The target was a stress-response A/B barrel domain-containing protein from Actinomycetes: MTIRHIVLFKLKSGIEPDDPRVLSAMAMSRSHGKHIDEIQEWWAGPDVSRRDISYDFAVEGVFADMDAVARYAVHAHHQQGVALWRELATWVVVDLDERFAAQETD

The starting binder was a nanobody (VHH) of 118 residues: QVQLQESGGGLVQPGGSLRLSCAASGSISSGYYMGWYRQVPGKERELVATISGKGTPNFADSARGRFTISRGNAKNTVYLQMNNLKPEDTAVYYCWSFDMDKFTDITWGQGTQVTVSS

Predicted complex (target, then binder):
């Protein structure tokens, strides 16, 4: 079952989006798509809406299955990103069946 | 806190077999993955195999067909059976564990040397 993996990051209180550490973490996360073979498609970017309910940054990837997501999670390049984000943000995750998304046409 | 203890490495001739073991201590969840990486000095670490908490295996292309990975009945021990070993399989083999439910850092073992030479 092909998986669309989505992570939303929320910066901790007192940390601003232009903090050099945040910029470094975002750049590391964006680069995962080039360094981790399990990733079939990759998108990463900051929130532009700035609403009270908004998160601050998101990544989105496509993987062959949940085991591929696990191999991505343990990949050394991904773990460098985790280390950067740990002090800066909290996050939430959803893993979706890509077959449902692929059924949309037009 | 999970701790890992590896065993089973050694010197073997080409075409031979070795069985590596990795015992985990600590709490295990349903999202608990284990597996093996290997590293040749001066090169990047290479994923060899993964096994899910349910026992579903996966292998890198270099290992597929020659290696098997399994989980003991208690789920705390994983085994890597390596058959038809080749000189290019020479490396330090690291056991690792990862809990998907907590999405925490990887726990690494100390490594065990596998040397394949005539």
């Amino acid at each position: 079952m092909t998986i669309r993996h989505i992570v939303l990051f929320k910066l901790k209180s007192g940390i601003e989006p232009d903090d050099p550490r945040v910029l470094s973490a975002m750049a590391m996360s964006r680069s995962h798509g080039k360094h981790i073979d399990e990733i079939q498609e990759w998108w990463a970017g900051p929130d532009v809406s700035r609403r009270d309910i908004s998160y601050d940054f998101a990544v989105e990837g496509v993987f062959a299955d949940m085991d591929a997501v696990a191999r991505y999670a343990v990949h050394a390049h991904h773990q460098q990103g985790v280390a950067l984000w740990r002090e800066l943000a909290t996050w939430v995750v959803v893993d979706l069946d890509e077959r449902f998304a692929a059924q949309e046409t037009d | 806190q999970v701790q890992l203890q590896e065993s089973g490495g050694g010197l073997v001739q080409p075409g031979g077999s070795l069985r590596l073991s990795c015992a985990a201590s600590g709490s295990i969840s349903s999202g608990y993955y284990m597996g093996w990486y290997r590293q040749v000095p001066g090169k990047e670490r290479e994923l060899v195999a993964t096994i899910s908490g349910k026992g579903t295996p996966n292998f890198a292309d270099s290992a597929r067909g020659r290696f098997t990975i399994s989980r003991g009945n208690a789920k705390n021990t994983v085994y890597l059976q390596m058959n038809n070993l080749k000189p290019e399989d020479t490396a330090v083999y690291y056991c690792w564990s990862f809990d998907m439910d907590k999405f925490t850092d990887i726990t690494w073992g100390q490594g065990t040397q596998v040397t394949v030479s005539s």

The site was mostly helical, spanning target residues M66 to R86, with the target's H5, W91 and V93 contributed by strands. It mixed hydrophobic side chains with polar and charged ones. All structures and outcomes here were computed, and none was measured. Residues are numbered sequentially along each chain, not by an antibody scheme.

## Round 1: K54G

In predicted binding, K54G was neither a gain nor a loss against the starting design, which remained the current lead. The edit removed a long, positive side chain from CDR2. Neither design settled into a reliable pose, so there were no contacts to compare.

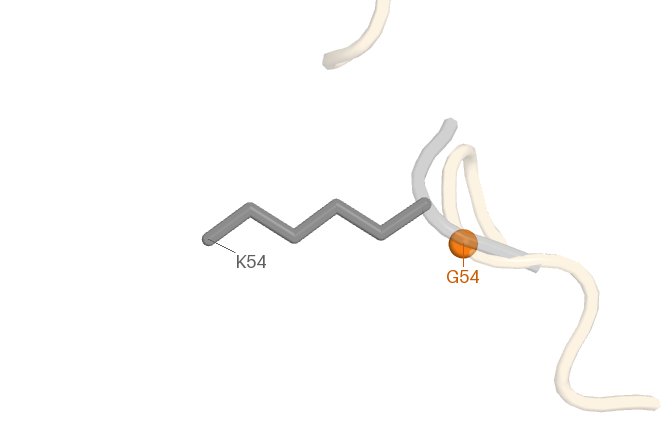
K54G, with the old side chain gray and the new orange; target residues, blue in these close-ups, were too distant to draw. The close-ups each come from a single predicted structure, whose polar contacts are dashed; some don't hold up in repeat predictions, and the text doesn't count them.

## Round 2: T56S

T56S was predicted to be probably indistinguishable from the current lead, and was not kept. Serine retained this CDR2 position's hydroxyl and shed a methyl group, while the binder's placement stayed uncertain.

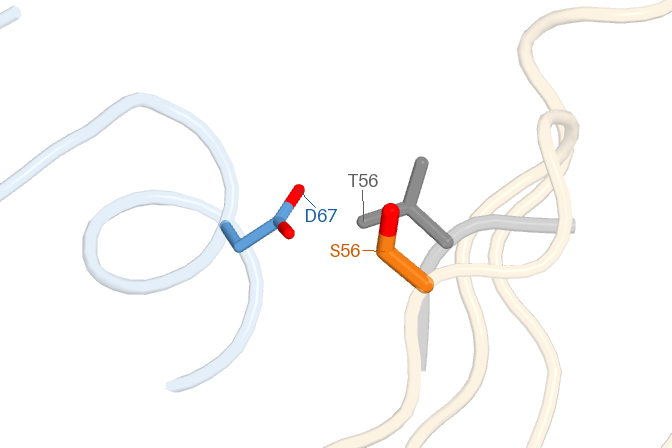
T56S, shown with target D67.

## Round 3: K54G, K102R, I106L

Predicted affinity fell below the current lead's after K54G, K102R and I106L. The two CDR3 edits were conservative, preserving a positive charge at 102 and a hydrophobic side chain at 106. No single edit could be blamed, and the set was dropped.

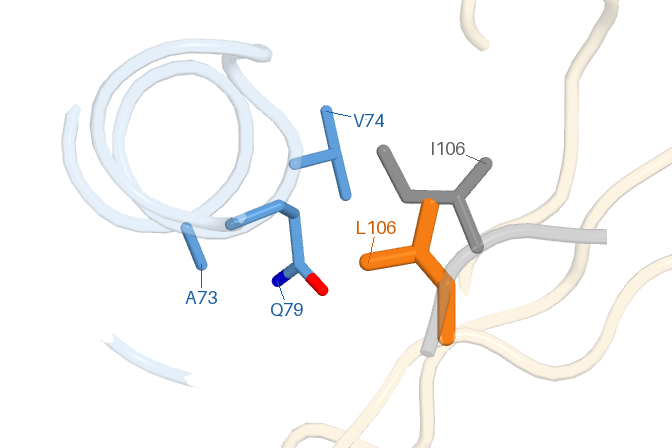
I106L, with target A73, V74 and Q79.

## Round 4: Y33W

In modelled binding, Y33W was a step backward from the current lead. It replaced a CDR1 phenol with a bulkier indole lacking the hydroxyl. Either difference might have mattered, but no dependable pose showed how.

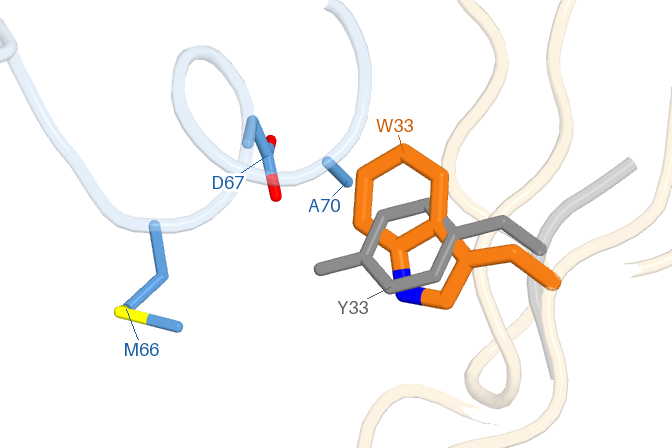
Y33W, with target M66, D67 and A70.

## Round 5: T50Y, T56H, I106Y

The prediction for T50Y, T56H and I106Y was probably looser binding than the current lead's. Three beta-branched residues in CDR2 and CDR3 became aromatic, yet the added surface brought no well-defined interface.

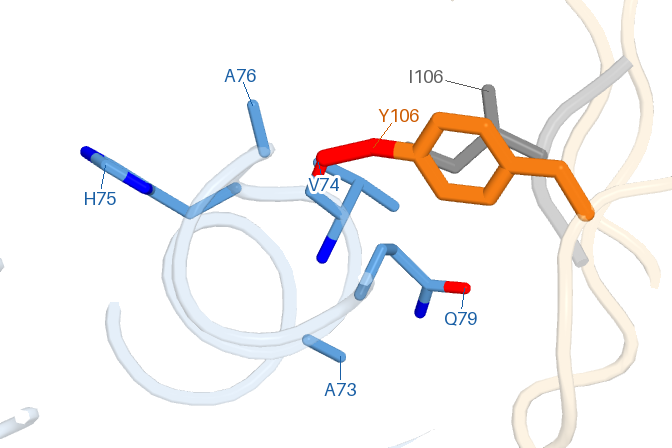
I106Y, with target A73, V74, H75, A76 and Q79.

## Round 6: N58D, D105E, I106P

Computed affinity decreased relative to the current lead with N58D, D105E and I106P. CDR2 gained a negative charge, while CDR3 received a longer acid and a proline, which restricts the backbone and lacks an amide hydrogen. The pose was too uncertain to reveal a cause.

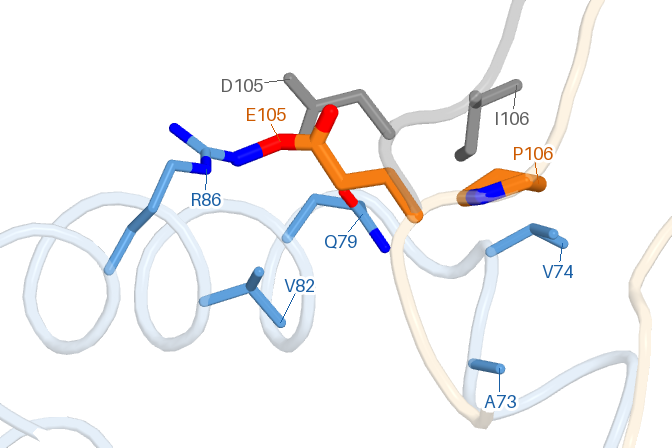
D105E and I106P, with target V74, Q79, V82 and R86.

## Round 7: T50R, F98L, D105S

For predicted binding, T50R, F98L and D105S were a setback from the current lead, still the starting design. They made the binder more positive and took an aromatic ring from CDR3. Again, no trustworthy contacts explained the result.

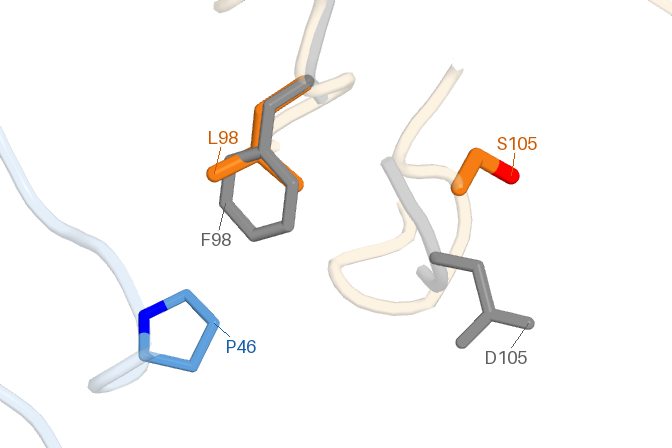
F98L and D105S, with target P46 and the old binder laid onto the new pose.

## Round 8: T56S, P57T, I106L

T56S, P57T and I106L probably made binding far tighter than the current lead's, according to the prediction, and all three were carried forward. A well-defined pose now appeared. In CDR2, S56 hydrogen-bonded to target D67, while binder T57 made no lasting contact. In CDR3, L106 rested against target V74 and Q79 and formed a backbone hydrogen bond to the latter.

T56S had been neutral alone, and I106L had belonged to a losing set. Removing the proline may have let CDR2 adopt a more suitable shape, but P57T was never tried alone, so the credit belonged to the combination.

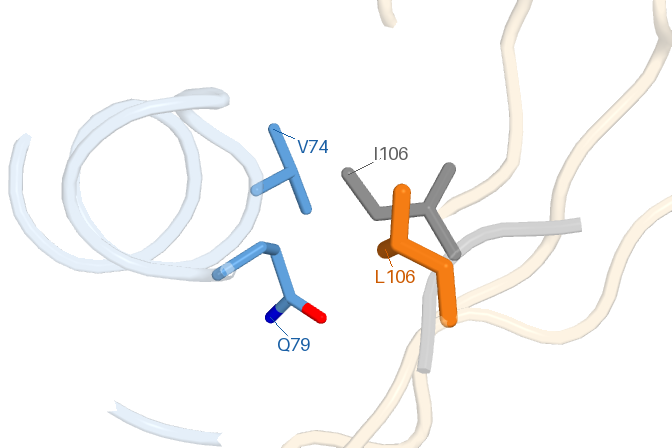
I106L, with target V74 and Q79.

## Round 9: T104S

In predicted binding, T104S improved on the current lead and was kept. This CDR3 residue made a backbone hydrogen bond to target Q79 both before and after, so the contacts did not explain the gain. Perhaps unbranched serine let the loop sit more comfortably against the helix.

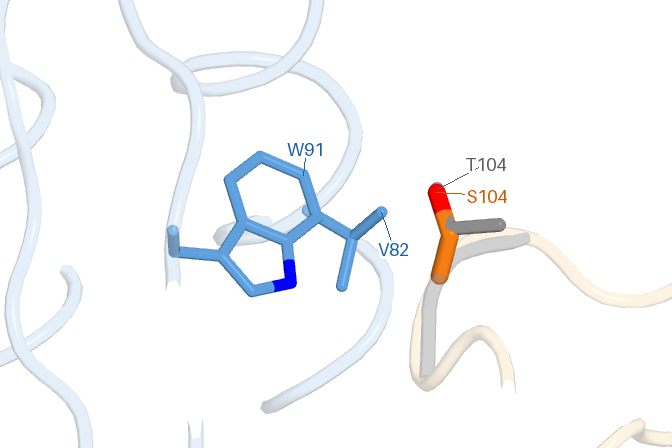
T104S, with target V82 and W91.

## Round 10: G31N

Modelled affinity rose above the current lead's with G31N, which was also kept. Neither residue at this CDR1 position touched the target consistently. Asparagine allows fewer backbone shapes than glycine, so it may have helped indirectly by steadying the loop.

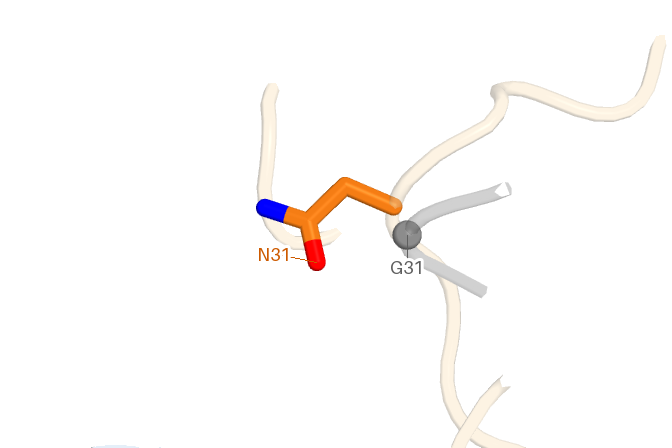
G31N, with no target residue near enough to draw.

## Round 11: Y33P, F103I, S104T

Y33P, F103I and S104T were a large step backward from the current lead in computed binding. In the lead, Y33 of CDR1 hydrogen-bonded to target D67 and lay against it and A70. F103 of CDR3 nestled among target H5, V69, Y72, A73, H78 and V93, with a backbone hydrogen bond to target W91.

The variant gave up both rings, reversed round 9 and could no longer be placed reliably. Threonine at 104 had allowed a clear pose before, so the ring replacements were the likelier culprits, though neither was isolated.

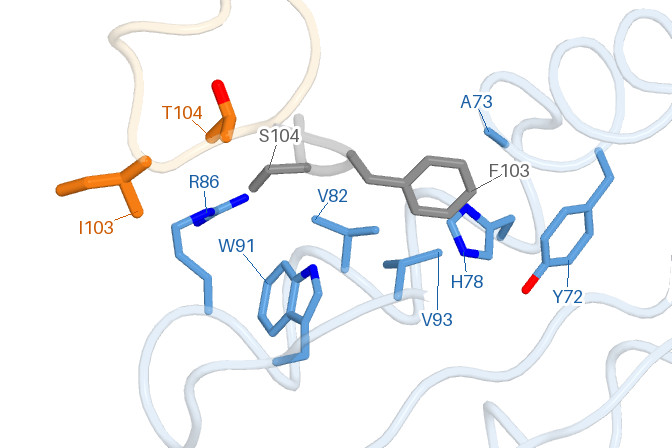
F103I and S104T laid onto the earlier design's pose, with target residues including Y72, H78, W91 and V93.

## Round 12: N58Q, W96Y, S104F

N58Q, W96Y and S104F were flagged in the prediction as probably far looser than the current lead. Binder N58 had leaned on target R71, binder W96 on target V74, and binder S104 had bonded through the backbone to target Q79. Afterward, the pose became uncertain. A smaller ring at 96 may have covered the valine less well, and phenylalanine may have crowded a position where serine had already beaten threonine.

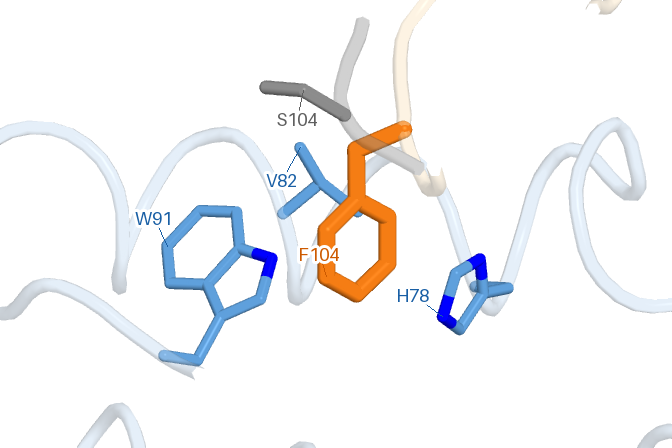
S104F, with target H78, V82 and W91.

## Round 13: N58T

Predicted affinity decreased from the current lead's after N58T. Asparagine and threonine at this CDR2 position both lay against target R71, so the contacts offered no explanation for the cost of trading an amide for a branched alcohol.

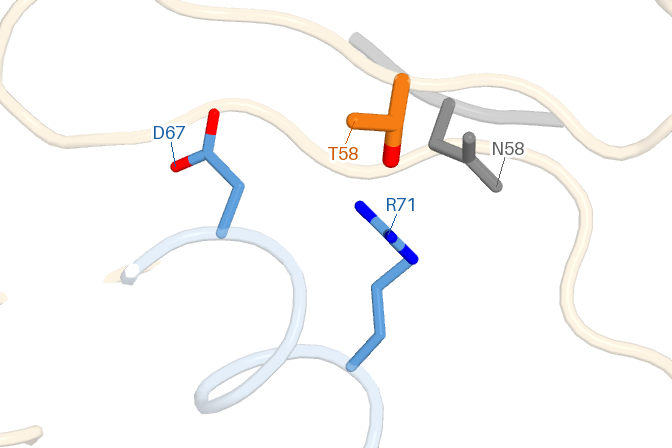
N58T, with target D67 and R71.

## Round 14: N58T, M100F, D105E

In modelled binding, N58T, M100F and D105E fell far behind the current lead. Binder T58 still met target R71. In CDR3, M100 had touched target A70, and phenylalanine reached M66 and V69 as well. Binder E105 preserved the aspartate's salt bridge to target R86 and added contact with target V82.

Elsewhere, however, binder Y33 lost its packing against target D67. The larger side chains may have disturbed the surrounding fit, a reminder that touching more of a target need not improve a design.

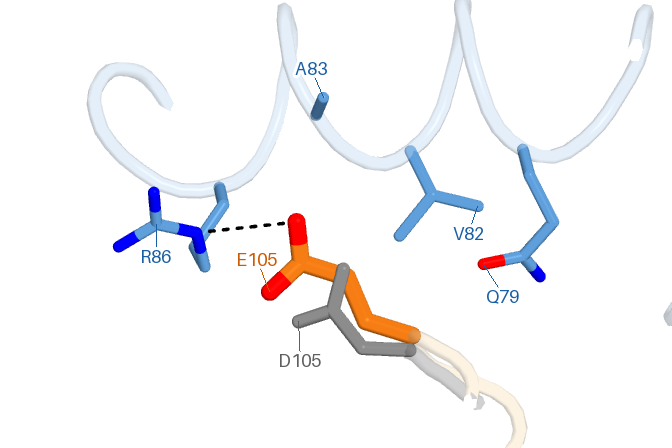
D105E, with target Q79, V82, A83 and R86.

## Round 15: K102R

K102R was probably indistinguishable from the current lead in predicted binding, and lysine stayed. Both CDR3 residues only grazed target W91, consistent with a peripheral position where one long, positive side chain served as well as another.

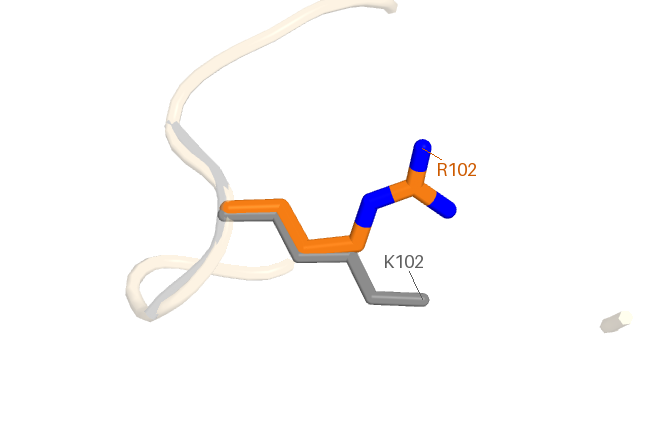
K102R, with no target residue close enough to appear.

## Round 16: S52Y, S56Y, F103I

Computed affinity dropped far below the current lead's following S52Y, S56Y and F103I. In the lead's CDR2, S52 had brushed target D67 and S56 had hydrogen-bonded to it. The variant adopted a different pose, with Y52 against target P46, Y56 against target P17 and R50, and I103 against target A27 and M28.

Bulky tyrosines may not have fitted beside the target's aspartate, and isoleucine may have filled the phenylalanine's pocket poorly. Both sets containing F103I fared very badly, although each included other edits.

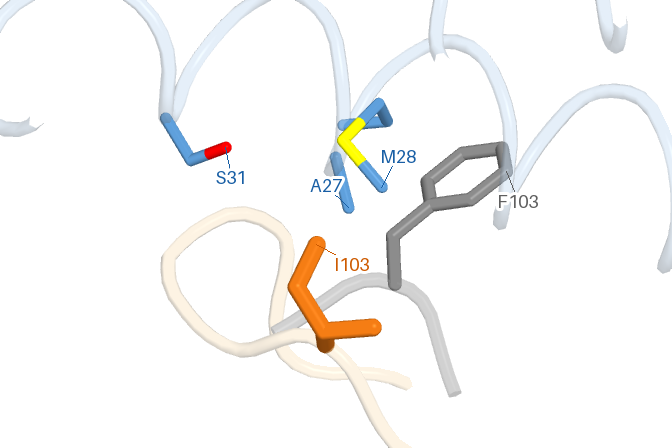
F103I, with target A27, M28 and S31 and the old binder laid onto the new pose.

## Round 17: G53S, K54G, N58T

In predicted binding, the CDR2 edits G53S, K54G and N58T improved on the current lead and were kept. Positions 53 and 54 had no steady hold on the target before or after, but T58 lay against target D67 as well as R71. Binder Y33 gained a hydrogen bond to the backbone of target M66, and framework L47 met target R71. In exchange, binder Y37 lost its bond to the backbone of target A76, and binder M100 left target A70.

N58T had hurt alone, and K54G had been neutral in the starting design. Shifting the glycine along the loop may have reshaped CDR2 to suit threonine, but only the set as a whole was shown to help.

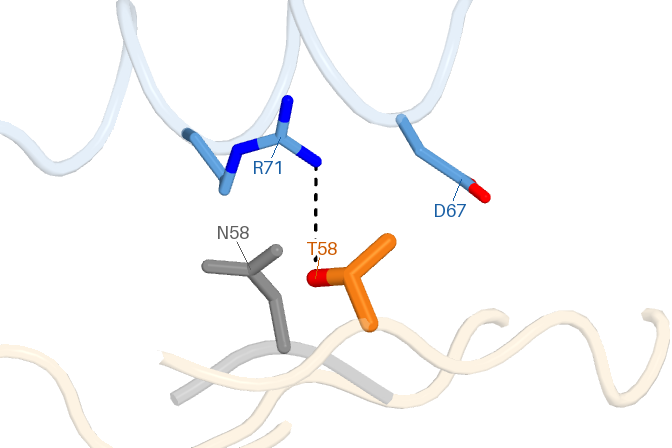
N58T in this set of edits, with target D67 and R71.

## The design and its interface

The round 17 design was the best overall, with predicted binding far better than the start's. It carried G31N, G53S, K54G, T56S, P57T, N58T, T104S and I106L.

Its sequence was: QVQLQESGGGLVQPGGSLRLSCAASGSISSNYYMGWYRQVPGKERELVATISSGGSTTFADSARGRFTISRGNAKNTVYLQMNNLKPEDTAVYYCWSFDMDKFSDLTWGQGTQVTVSS

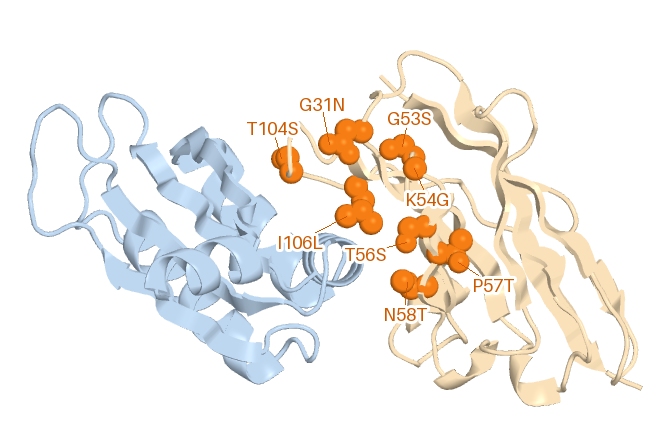
The whole final complex, with the target pale blue, the binder pale orange and side chains that differ from the start as orange spheres.

The predictions favored a binder anchored by CDR3, with aromatic F103 in the pocket between the target's helices and strands. Hydrophobic W96, F98 and L106 gathered around target V74, helped by framework L47 and a hydrogen bond from Y37. Small S104 and L106 made backbone hydrogen bonds to target Q79, and acidic D105 paired with target R86. Around target D67, the favored side chains bore hydroxyls: binder Y33 and S56 for hydrogen bonds, and T58 for packing, the last only alongside S53 and G54.

The predictions disfavored tryptophan at binder position 33, as well as sets that removed the ring at 33 or 103, shrank W96, or added bulk at 52, 56, 100, 104 or 105. Most of those warnings came from combined edits and remain tentative for any one position. Overall, they favored keeping the aromatic contacts and making modest edits in the surrounding loops, even at positions with no steady contact with the target.